Client: My target is an Imm1 family immunity protein from Actinomyces: MTERKDADMSAKHTVSWDDESGGHDSTESVDTIDLLIRKLNGLSRNCVMIFDDPQTIGVGGGENGKVIVYRTEDGATFYNLIGDQKADGTTELFACGQPGEFPDRTIVDIGIAALAVREFLSGKPSSFVWEMDE

My starting design is a 94-residue minibinder: SELTPEQKARKDELLGKIKEKLEEMKKNFFGELSELAQNALLKFLEAVEKGKSESSITARLIFFSFLVYRFGSAEEKEKIDEVRDLLYQARAVN

Predicted structure:
């Protein structure tokens, strides 16, 4: 049934991302967004922004397979994906065109970030910890 | 981890310039921004004014700059480039 195939592809989102050729905007499936996140390298590919109205989700970084992930509904309140809740230090990360000192607890592996974003876009209850950024 | 008095003064100066640029953007462009971008700009200003952590300021800059780069005018993009450069300099004060 073509309707089942179309329904499987109906979950598309506007995504913005950069590579060596510049900035790109497109409407992509969750599977393509997953690939874009996994391609982050902390250099030419250091930012993926997903617009899932009313949410915006950003994934930044990629050096040594490490990223930050944040989301916001209103541009005012931000939530950070939390990895190791006990981590106490900071690490410098080049994310979305900016070097920054980020709490180690907010730095996650790219694979974890991709899973968290996929889960969030699916509408399922979160199995990840998100912390409101004060 | 410990900044000298000179390093701290330089960082404070750079944060002051960032605030000045954001106020200029608010003065000149606020009505042209979408409601989402207006809220983002106000919260970015608030974070800078209150001395929020560098990660918090950076996250807000990343979000606001994406909105400006994807939807903003050339003049708005130029101003956000200036803010990004100032933040880069402030973070380079080690």
């Amino acid at each position: 049934m073509t309707e089942r195939k179309d329904a499987d592809m109906s979950a598309k989102h506007t995504v913005s991302w950069d590579d060596e050729s510049g900035g790109h905007d497109s409407t992509e499936s969750v599977d393509t967004i997953d690939l874009l996140i996994r391609k982050l390298n902390g250099l030419s590919r250091n930012c993926v922004m997903i617009f899932d109205d009313p949410q915006t989700i950003g994934v930044g970084g990629g050096e040594n397979g490490k990223v930050i992930v944040y989301r916001t509904e209103d541009g005012a309140t931000f939530y950070n994906l939390i990895g190791d809740q006990k981590a106490d230090g900071t690490t410098e990360l080049f994310a979305c065109g900016q070097p920054g000192e980020f709490p180690d607890r907010t730095i996650v592996d790219i694979g974890i970030a991709a899973l968290a974003v996929r889960e969030f876009l699916s509408g399922k209850p979160s199995s990840f910890v998100w912390e409101m950024d004060e | 981890s410990e900044l000298t008095p000179e390093q701290k003064a330089r960082k404070d100066e750079l944060l002051g310039k960032i605030k000045e640029k954001l106020e200029e953007m608010k003065k000149n462009f606020f009505g042209e921004l979408s409601e989402l971008a207006q809220n983002a700009l106000l919260k970015f200003l608030e974070a800078v004014e209150k001395g929020k952590s560098e990660s918090s300021i950076t996250a807000r800059l990343i979000f606001f700059s994406f909105l400006v780069y994807r939807f903003g005018s050339a003049e708005e993009k130029e101003k956000i480039d200036e803010v990004r450069d100032l933040l880069y300099q402030a973070r380079a004060v080690n």

Where do they meet?

Consultant: Mostly on the target's strands and neighbouring loops. The binder's helix 3 lies across a largely nonpolar patch that includes target Met49, Phe78 and Cys96, with target Asp25 and Asp133 offering negative charges. Helix 2 touches the target loop from Asp74 to Ala76, and helix 4 meets target Gln98 to Gly100. All structures and outcomes here are computed, not measured.

Client: Would Leu36Tyr with Arg60Val bind any differently from the start?

Consultant: Yes, more weakly, by prediction. In the start, binder Leu36 rests against target Asp74, while binder Arg60 forms a salt bridge with target Asp133, touches Phe78 and hydrogen-bonds to the Ala76 backbone. The candidate has no reliable pose. Losing the charge pair may matter, but the swaps cannot be separated.

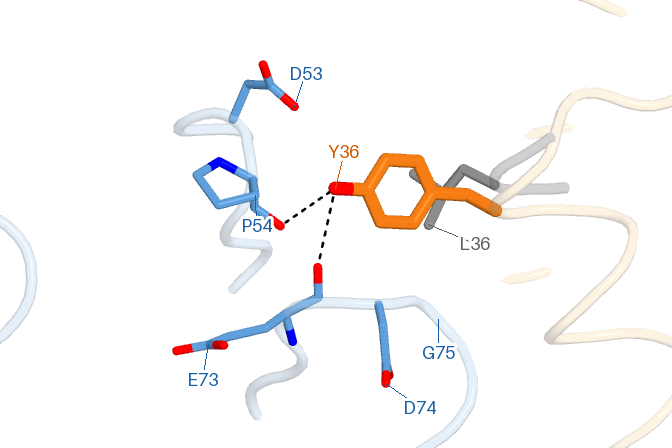
Leu36Tyr near target Asp74 and Gly75, with the old side chain gray, the new one orange and target residues blue. Only one of the repeated predictions is pictured each time, with dashes for its possible hydrogen bonds; a bond that most other predictions lack is treated as absent in the text.

Client: A quick check on Arg70Asn: gain, loss or wash?

Consultant: A predicted loss. Binder Arg70, on helix 3, hydrogen-bonds to target Ser16 and pairs with Asp25. The new contacts are uncertain, but a short, neutral asparagine cannot replace a salt bridge.

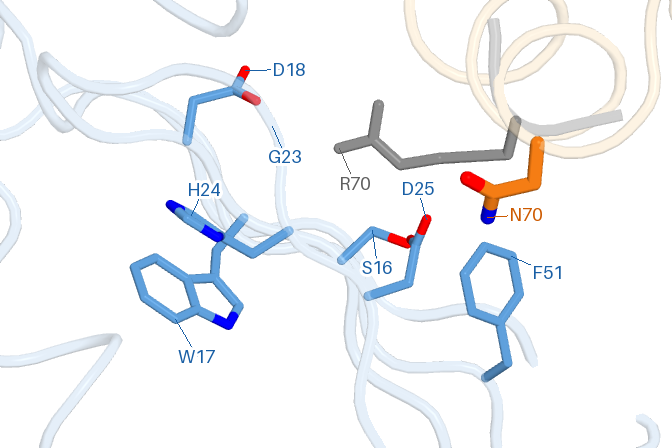
Arg70Asn laid onto the earlier design's pose, near target Ser16, Asp25 and Phe51.

Client: I'm worried Arg70Tyr might wreck binding. Should I be?

Consultant: Yes, binding is predicted to worsen, again without a trustworthy pose. Tyrosine is larger than asparagine but also uncharged, suggesting that bulk is no substitute for a positive charge beside target Asp25.

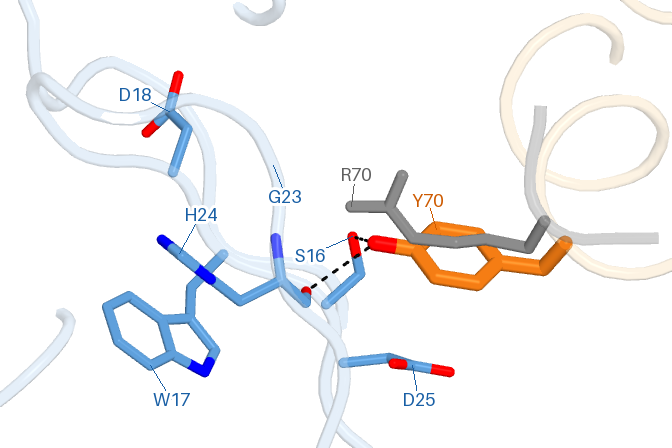
Arg70Tyr near target Ser16, Gly23 and Asp25.

Client: Is Ile62Leu expected to increase affinity?

Consultant: No, a decrease is expected. Binder Ile62, on helix 3, nestles against target Tyr70, Ala95 and Cys96. The candidate cannot be placed with confidence. Leucine is similarly greasy but branches farther from the backbone, so shape probably matters here.

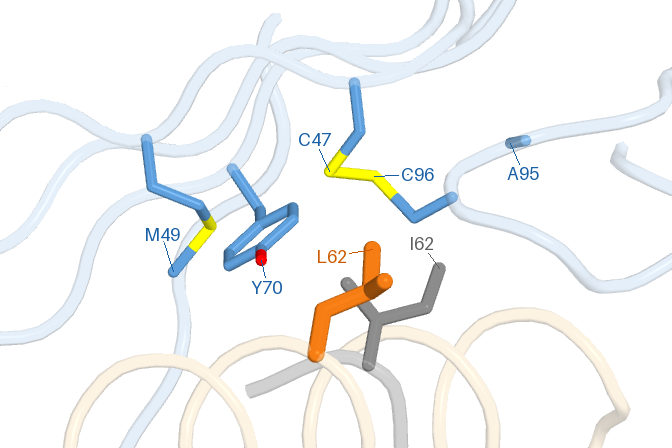
Ile62Leu near target Tyr70, Ala95 and Cys96.

Client: Would Arg84Leu change binding?

Consultant: Yes, it is predicted to weaken it. Binder Arg84, on helix 4, lies against target Gln98. No dependable pose emerges, though leucine may be a poor partner for that polar amide. The start remains the working design.

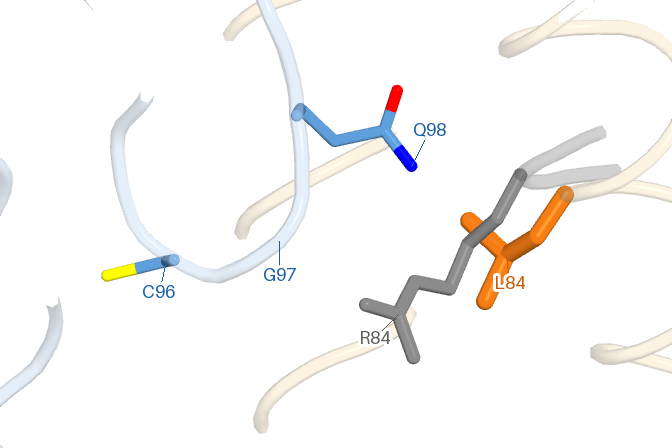
Arg84Leu laid onto the earlier design's pose, near target Cys96, Gly97 and Gln98.

Client: Lys43Ala together with Phe66Gln: gain, loss or wash?

Consultant: A large predicted gain. On helix 2, Ala43 touches target Ala76 as the lysine does. On helix 3, Gln66 gives up the ring's contact with target Ser16, keeps Cys47, Met49 and Cys96, and adds a hydrogen bond to the Cys96 backbone. Binder Leu67 and Phe71 now reach target Phe51, and binder Leu87 reaches target Gln98, while binder Arg91 loses its bond to the target Pro99 backbone and its contact with Gly100.

A slimmer side chain that satisfies a backbone polar group may let the helix settle better, but neither swap can be credited alone. Both enter the working design.

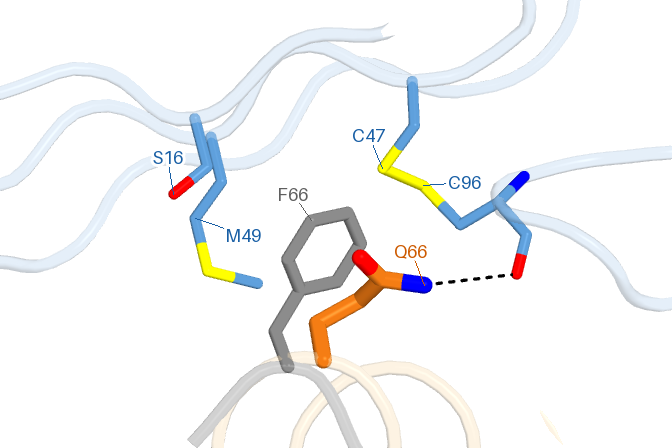
Phe66Gln near target Ser16, Cys47, Met49 and Cys96.

Client: Should I worry that Leu87Tyr might spoil binding?

Consultant: No, it is predicted to enhance it, and it carries forward. On helix 4, Leu87 sits against target Gln98, whereas Tyr87 only grazes Gln98 and Pro99, so its own contacts don't explain the gain. The effect may be indirect: binder Arg84 gains a hydrogen bond to the target Gly97 backbone and binder Arg91 regains target Gly100, although binder Tyr88 loses contact with target Phe94.

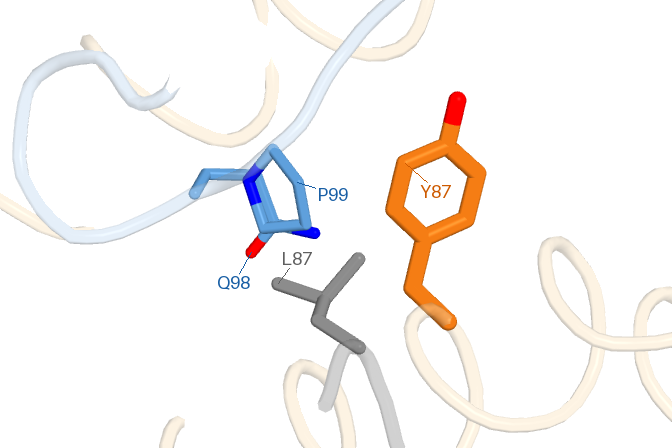
Leu87Tyr near target Gln98 and Pro99.

Client: Is Leu67Phe expected to raise affinity?

Consultant: No, it is expected to lower it. Leu67, on helix 3, touches target Met49 and Phe51, while phenylalanine keeps only Phe51. Binder Asn39 picks up target Gly75, but binder Phe63 and Gln66 lose target Tyr70 and Cys47, respectively. The rigid ring may disturb its neighbours' fit.

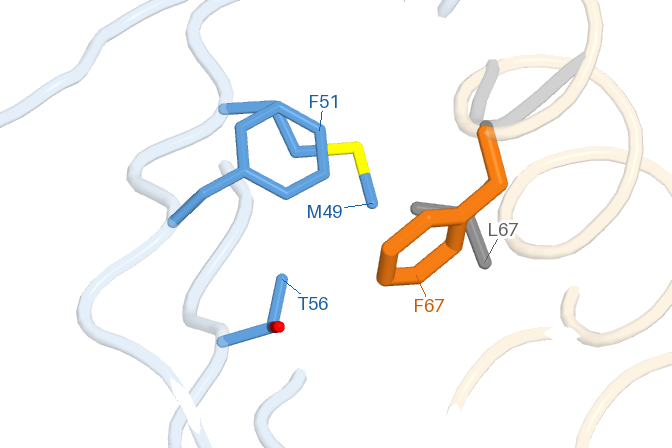
Leu67Phe near target Met49, Phe51 and Thr56.

Client: Would Ser55Ala bind any differently from the working design?

Consultant: No, predicted binding is essentially the same. Either residue at this helix 3 position leans on target Phe102, suggesting that the hydroxyl adds little. Serine stays.

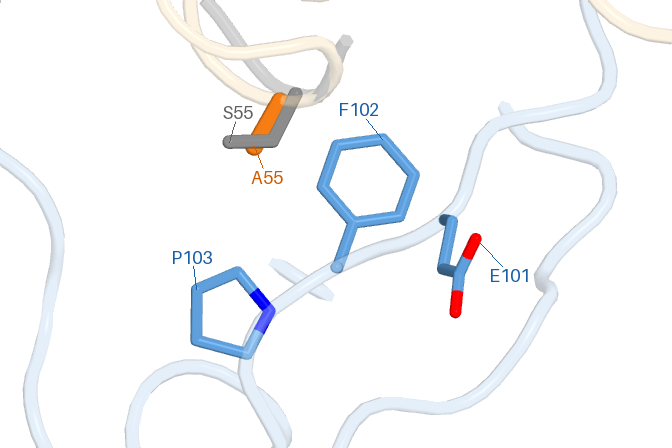
Ser55Ala near target Glu101, Phe102 and Pro103.

Client: And Arg70Asn on the current working design: gain, loss or wash?

Consultant: A computed loss. Binder Asn70 still hydrogen-bonds to target Ser16, but lacks arginine's salt bridge to Asp25 and its packing against Asp25 and Phe51. That hydrogen bond alone appears insufficient.

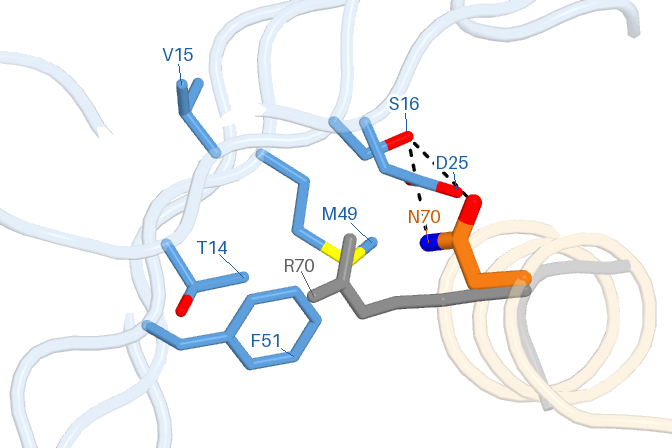
Arg70Asn near target Ser16, Asp25 and Phe51.

Client: I'm worried Glu54Tyr might hurt. Should I be?

Consultant: Yes, binding is predicted to worsen. Binder Glu54, early in helix 3, touches target Glu101 and hydrogen-bonds to its backbone, while tyrosine finds no lasting contact. That backbone bond may be worth the cost of having two negative charges close together.

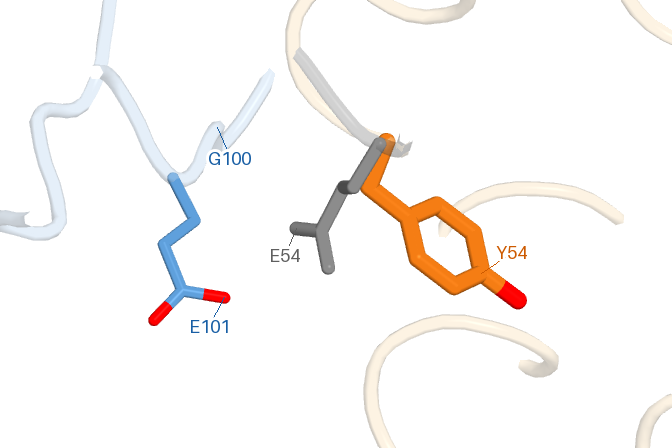
Glu54Tyr near target Gly100 and Glu101.

Client: Is Arg60Trp expected to increase affinity?

Consultant: No, a large decrease is expected. On helix 3, Arg60 touches target Phe78 and pairs with Asp133. Tryptophan spreads over target Gly75, Ala76, Thr77 and Phe78, and binder Leu36 and Asn39 gain contacts on that loop. Yet the salt bridge goes, as does binder Glu54's backbone bond. Extra packing apparently cannot repay those polar losses.

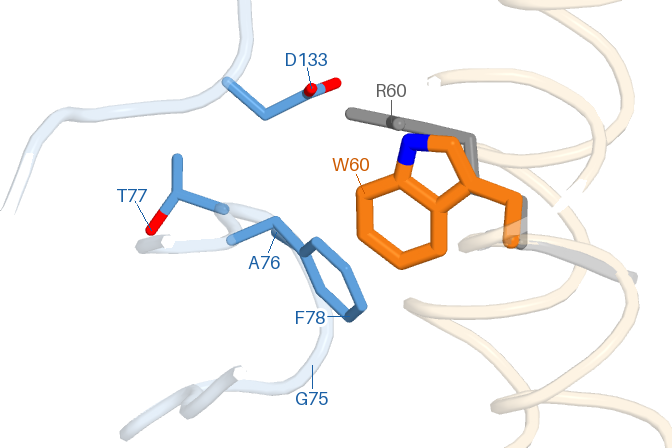
Arg60Trp near target Gly75 to Phe78 and Asp133.

Client: Would Phe63Tyr make a difference to binding?

Consultant: Yes, modelled binding is weaker. Binder Phe63, midway along helix 3, sits among target Met49, Thr56, Tyr70, Thr72, Gly75 and Phe78. Tyrosine adds a hydrogen bond to target Thr56 but loses target Tyr70. Binder Asn39 gains target Gly75, and binder Glu54 loses its backbone bond. Fitting a hydroxyl into this pocket, away from water, may cost more than the new bond returns.

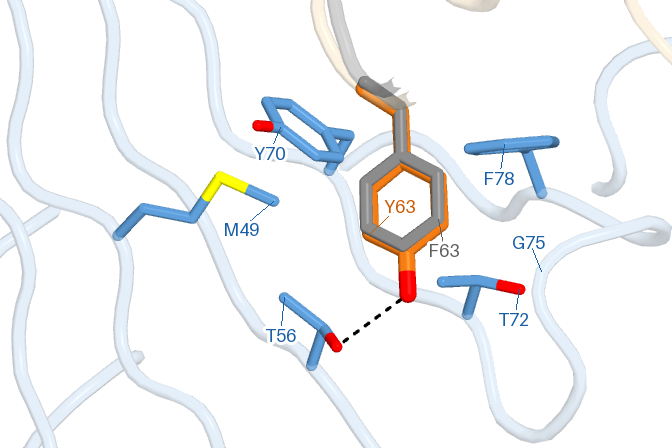
Phe63Tyr near target Met49, Thr56, Tyr70 and Phe78.

Client: A quick check on Thr58Ser: gain, loss or wash?

Consultant: A predicted loss. Both residues touch target Phe102 from helix 3, but serine lacks threonine's methyl group. Binder Glu54 and Arg70 lose their hydrogen bonds to target Glu101 and Ser16, although binder Arg84 gains packing against target Gly97. The methyl may help seat the helix.

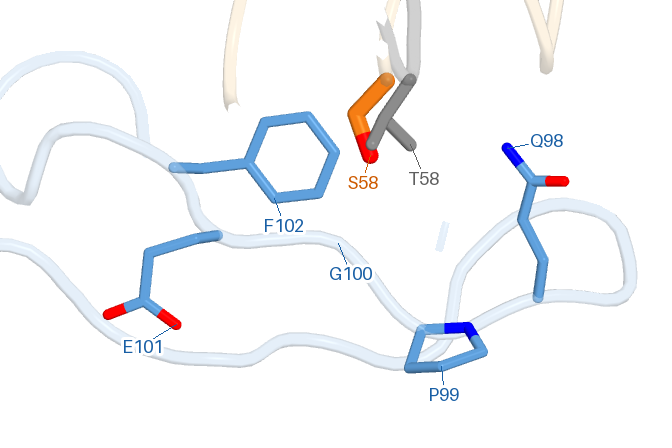
Thr58Ser near target Gln98 to Phe102.

Client: Should I be concerned about Leu61His with Arg70Tyr?

Consultant: Yes, binding is predicted to worsen greatly. On helix 3, His61 keeps leucine's contact with target Gln98. Binder Tyr70 touches target Ser16 and Gly23, without arginine's hydrogen bond, salt bridge or Phe51 contact. Binder Glu54 also lets go of target Glu101. The lost charge fits the other results at position 70, but histidine's share is unknown.

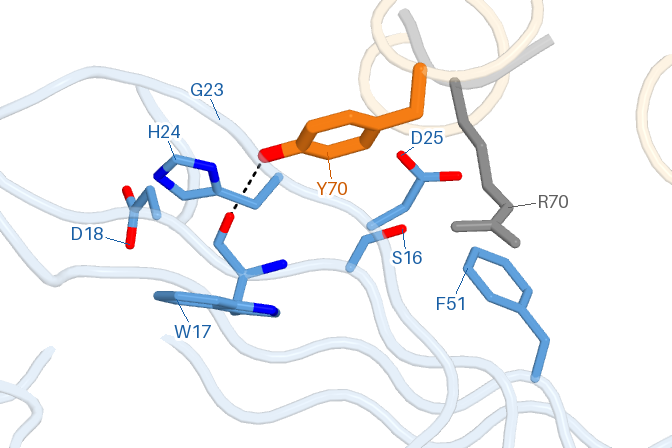
Arg70Tyr near target Ser16, Gly23, Asp25 and Phe51.

Client: Is Ala43Pro with Arg60Leu expected to raise affinity?

Consultant: No, a large drop is expected. In the working design, Ala43 touches target Ala76, and Arg60 meets target Phe78 and Asp133. How this candidate would sit is unclear. Proline could distort helix 2, and leucine cannot form a salt bridge, so either or both may be responsible.

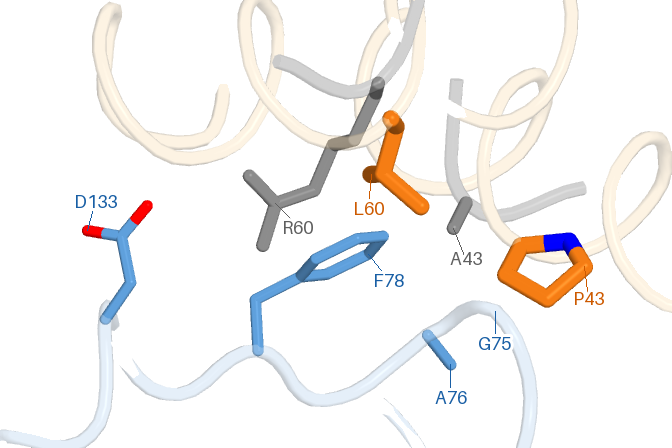
Arg60Leu and Ala43Pro near target Ala76, Phe78 and Asp133.

Client: Would Tyr88Asn bind any differently?

Consultant: Yes, more strongly, by prediction. On helix 4, Asn88 keeps tyrosine's contact with target Pro99 and adds a hydrogen bond to Gln98. Binder Arg84 also bonds to target Gln98, while binder Asn39 and Ser55 gain target Gly75 and Pro103, respectively. A compact amide, able to donate and accept hydrogen bonds, seems to suit the target's glutamine. The swap joins the working design.

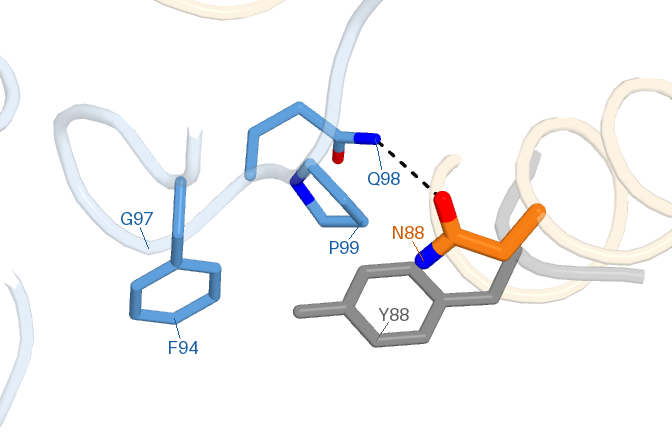
Tyr88Asn near target Gly97, Gln98 and Pro99.

Client: Asn88Phe: gain, loss or wash?

Consultant: A predicted loss. Phenylalanine keeps the contact with target Pro99 but cannot hydrogen-bond to Gln98. Both aromatic residues trail asparagine here, which points to the value of that bond.

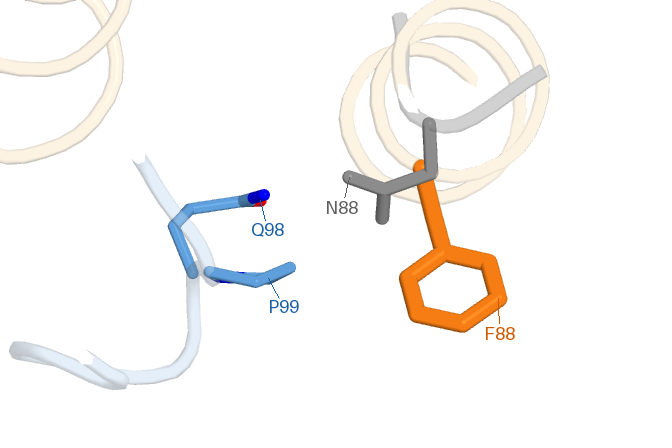
Asn88Phe near target Gln98 and Pro99.

Client: I'm worried Ile18Val might damage binding. Should I be?

Consultant: No, it is predicted to leave binding about the same. Neither residue makes steady contact with the target from this position on helix 1, so trimming a carbon plausibly matters little. Isoleucine stays.

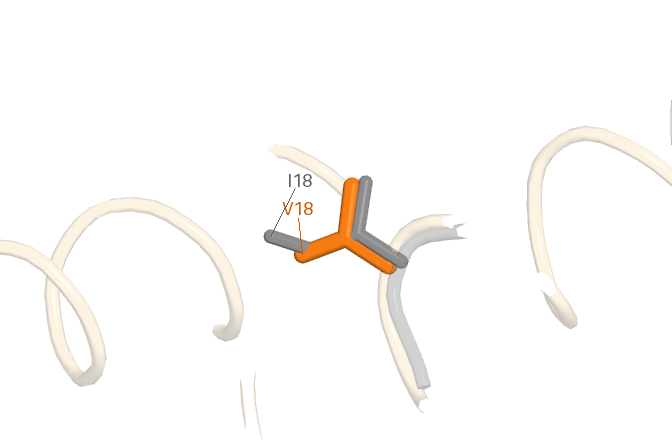
Ile18Val, with no target residue close enough to be drawn.

Client: Which design comes out best overall?

Consultant: The one carrying Lys43Ala, Phe66Gln, Leu87Tyr and Tyr88Asn, predicted to bind far better than the start: SELTPEQKARKDELLGKIKEKLEEMKKNFFGELSELAQNALLAFLEAVEKGKSESSITARLIFFSQLVYRFGSAEEKEKIDEVRDLYNQARAVN

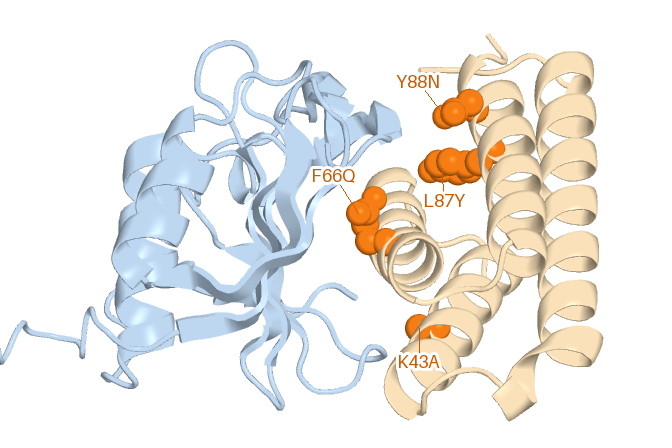
The whole final complex, with the target pale blue, the binder pale orange and side chains that differ from the start as orange spheres.

Client: So what does this target want from a binder?

Consultant: The predictions favor a closely fitted helix 3 with arginines at 60 and 70, pairing with target Asp133 and Asp25. Between them, they favor Ile62, Phe63 and Leu67 on the nonpolar patch, and Gln66 bonding to the target Cys96 backbone, though its benefit is only seen alongside Ala43. Earlier in that helix, they prefer Glu54 at the target Glu101 backbone and Thr58 against target Phe102.

On helix 4, they favor the hydrogen-bonding Arg84 and Asn88 around target Gln98, plus Tyr87, whose role is less clear. Binder positions 18 and 55 tolerate the small trims tried.

They argue against trading binder Arg60, Arg70 or Arg84 for neutral residues, putting aromatic rings at 54, 67 or 88, and assuming that similar side chains are interchangeable at 58, 62 or 63. Added bulk or a new hydrogen bond is not predicted to pay when it comes at the expense of the salt bridges or the fit of the central helix.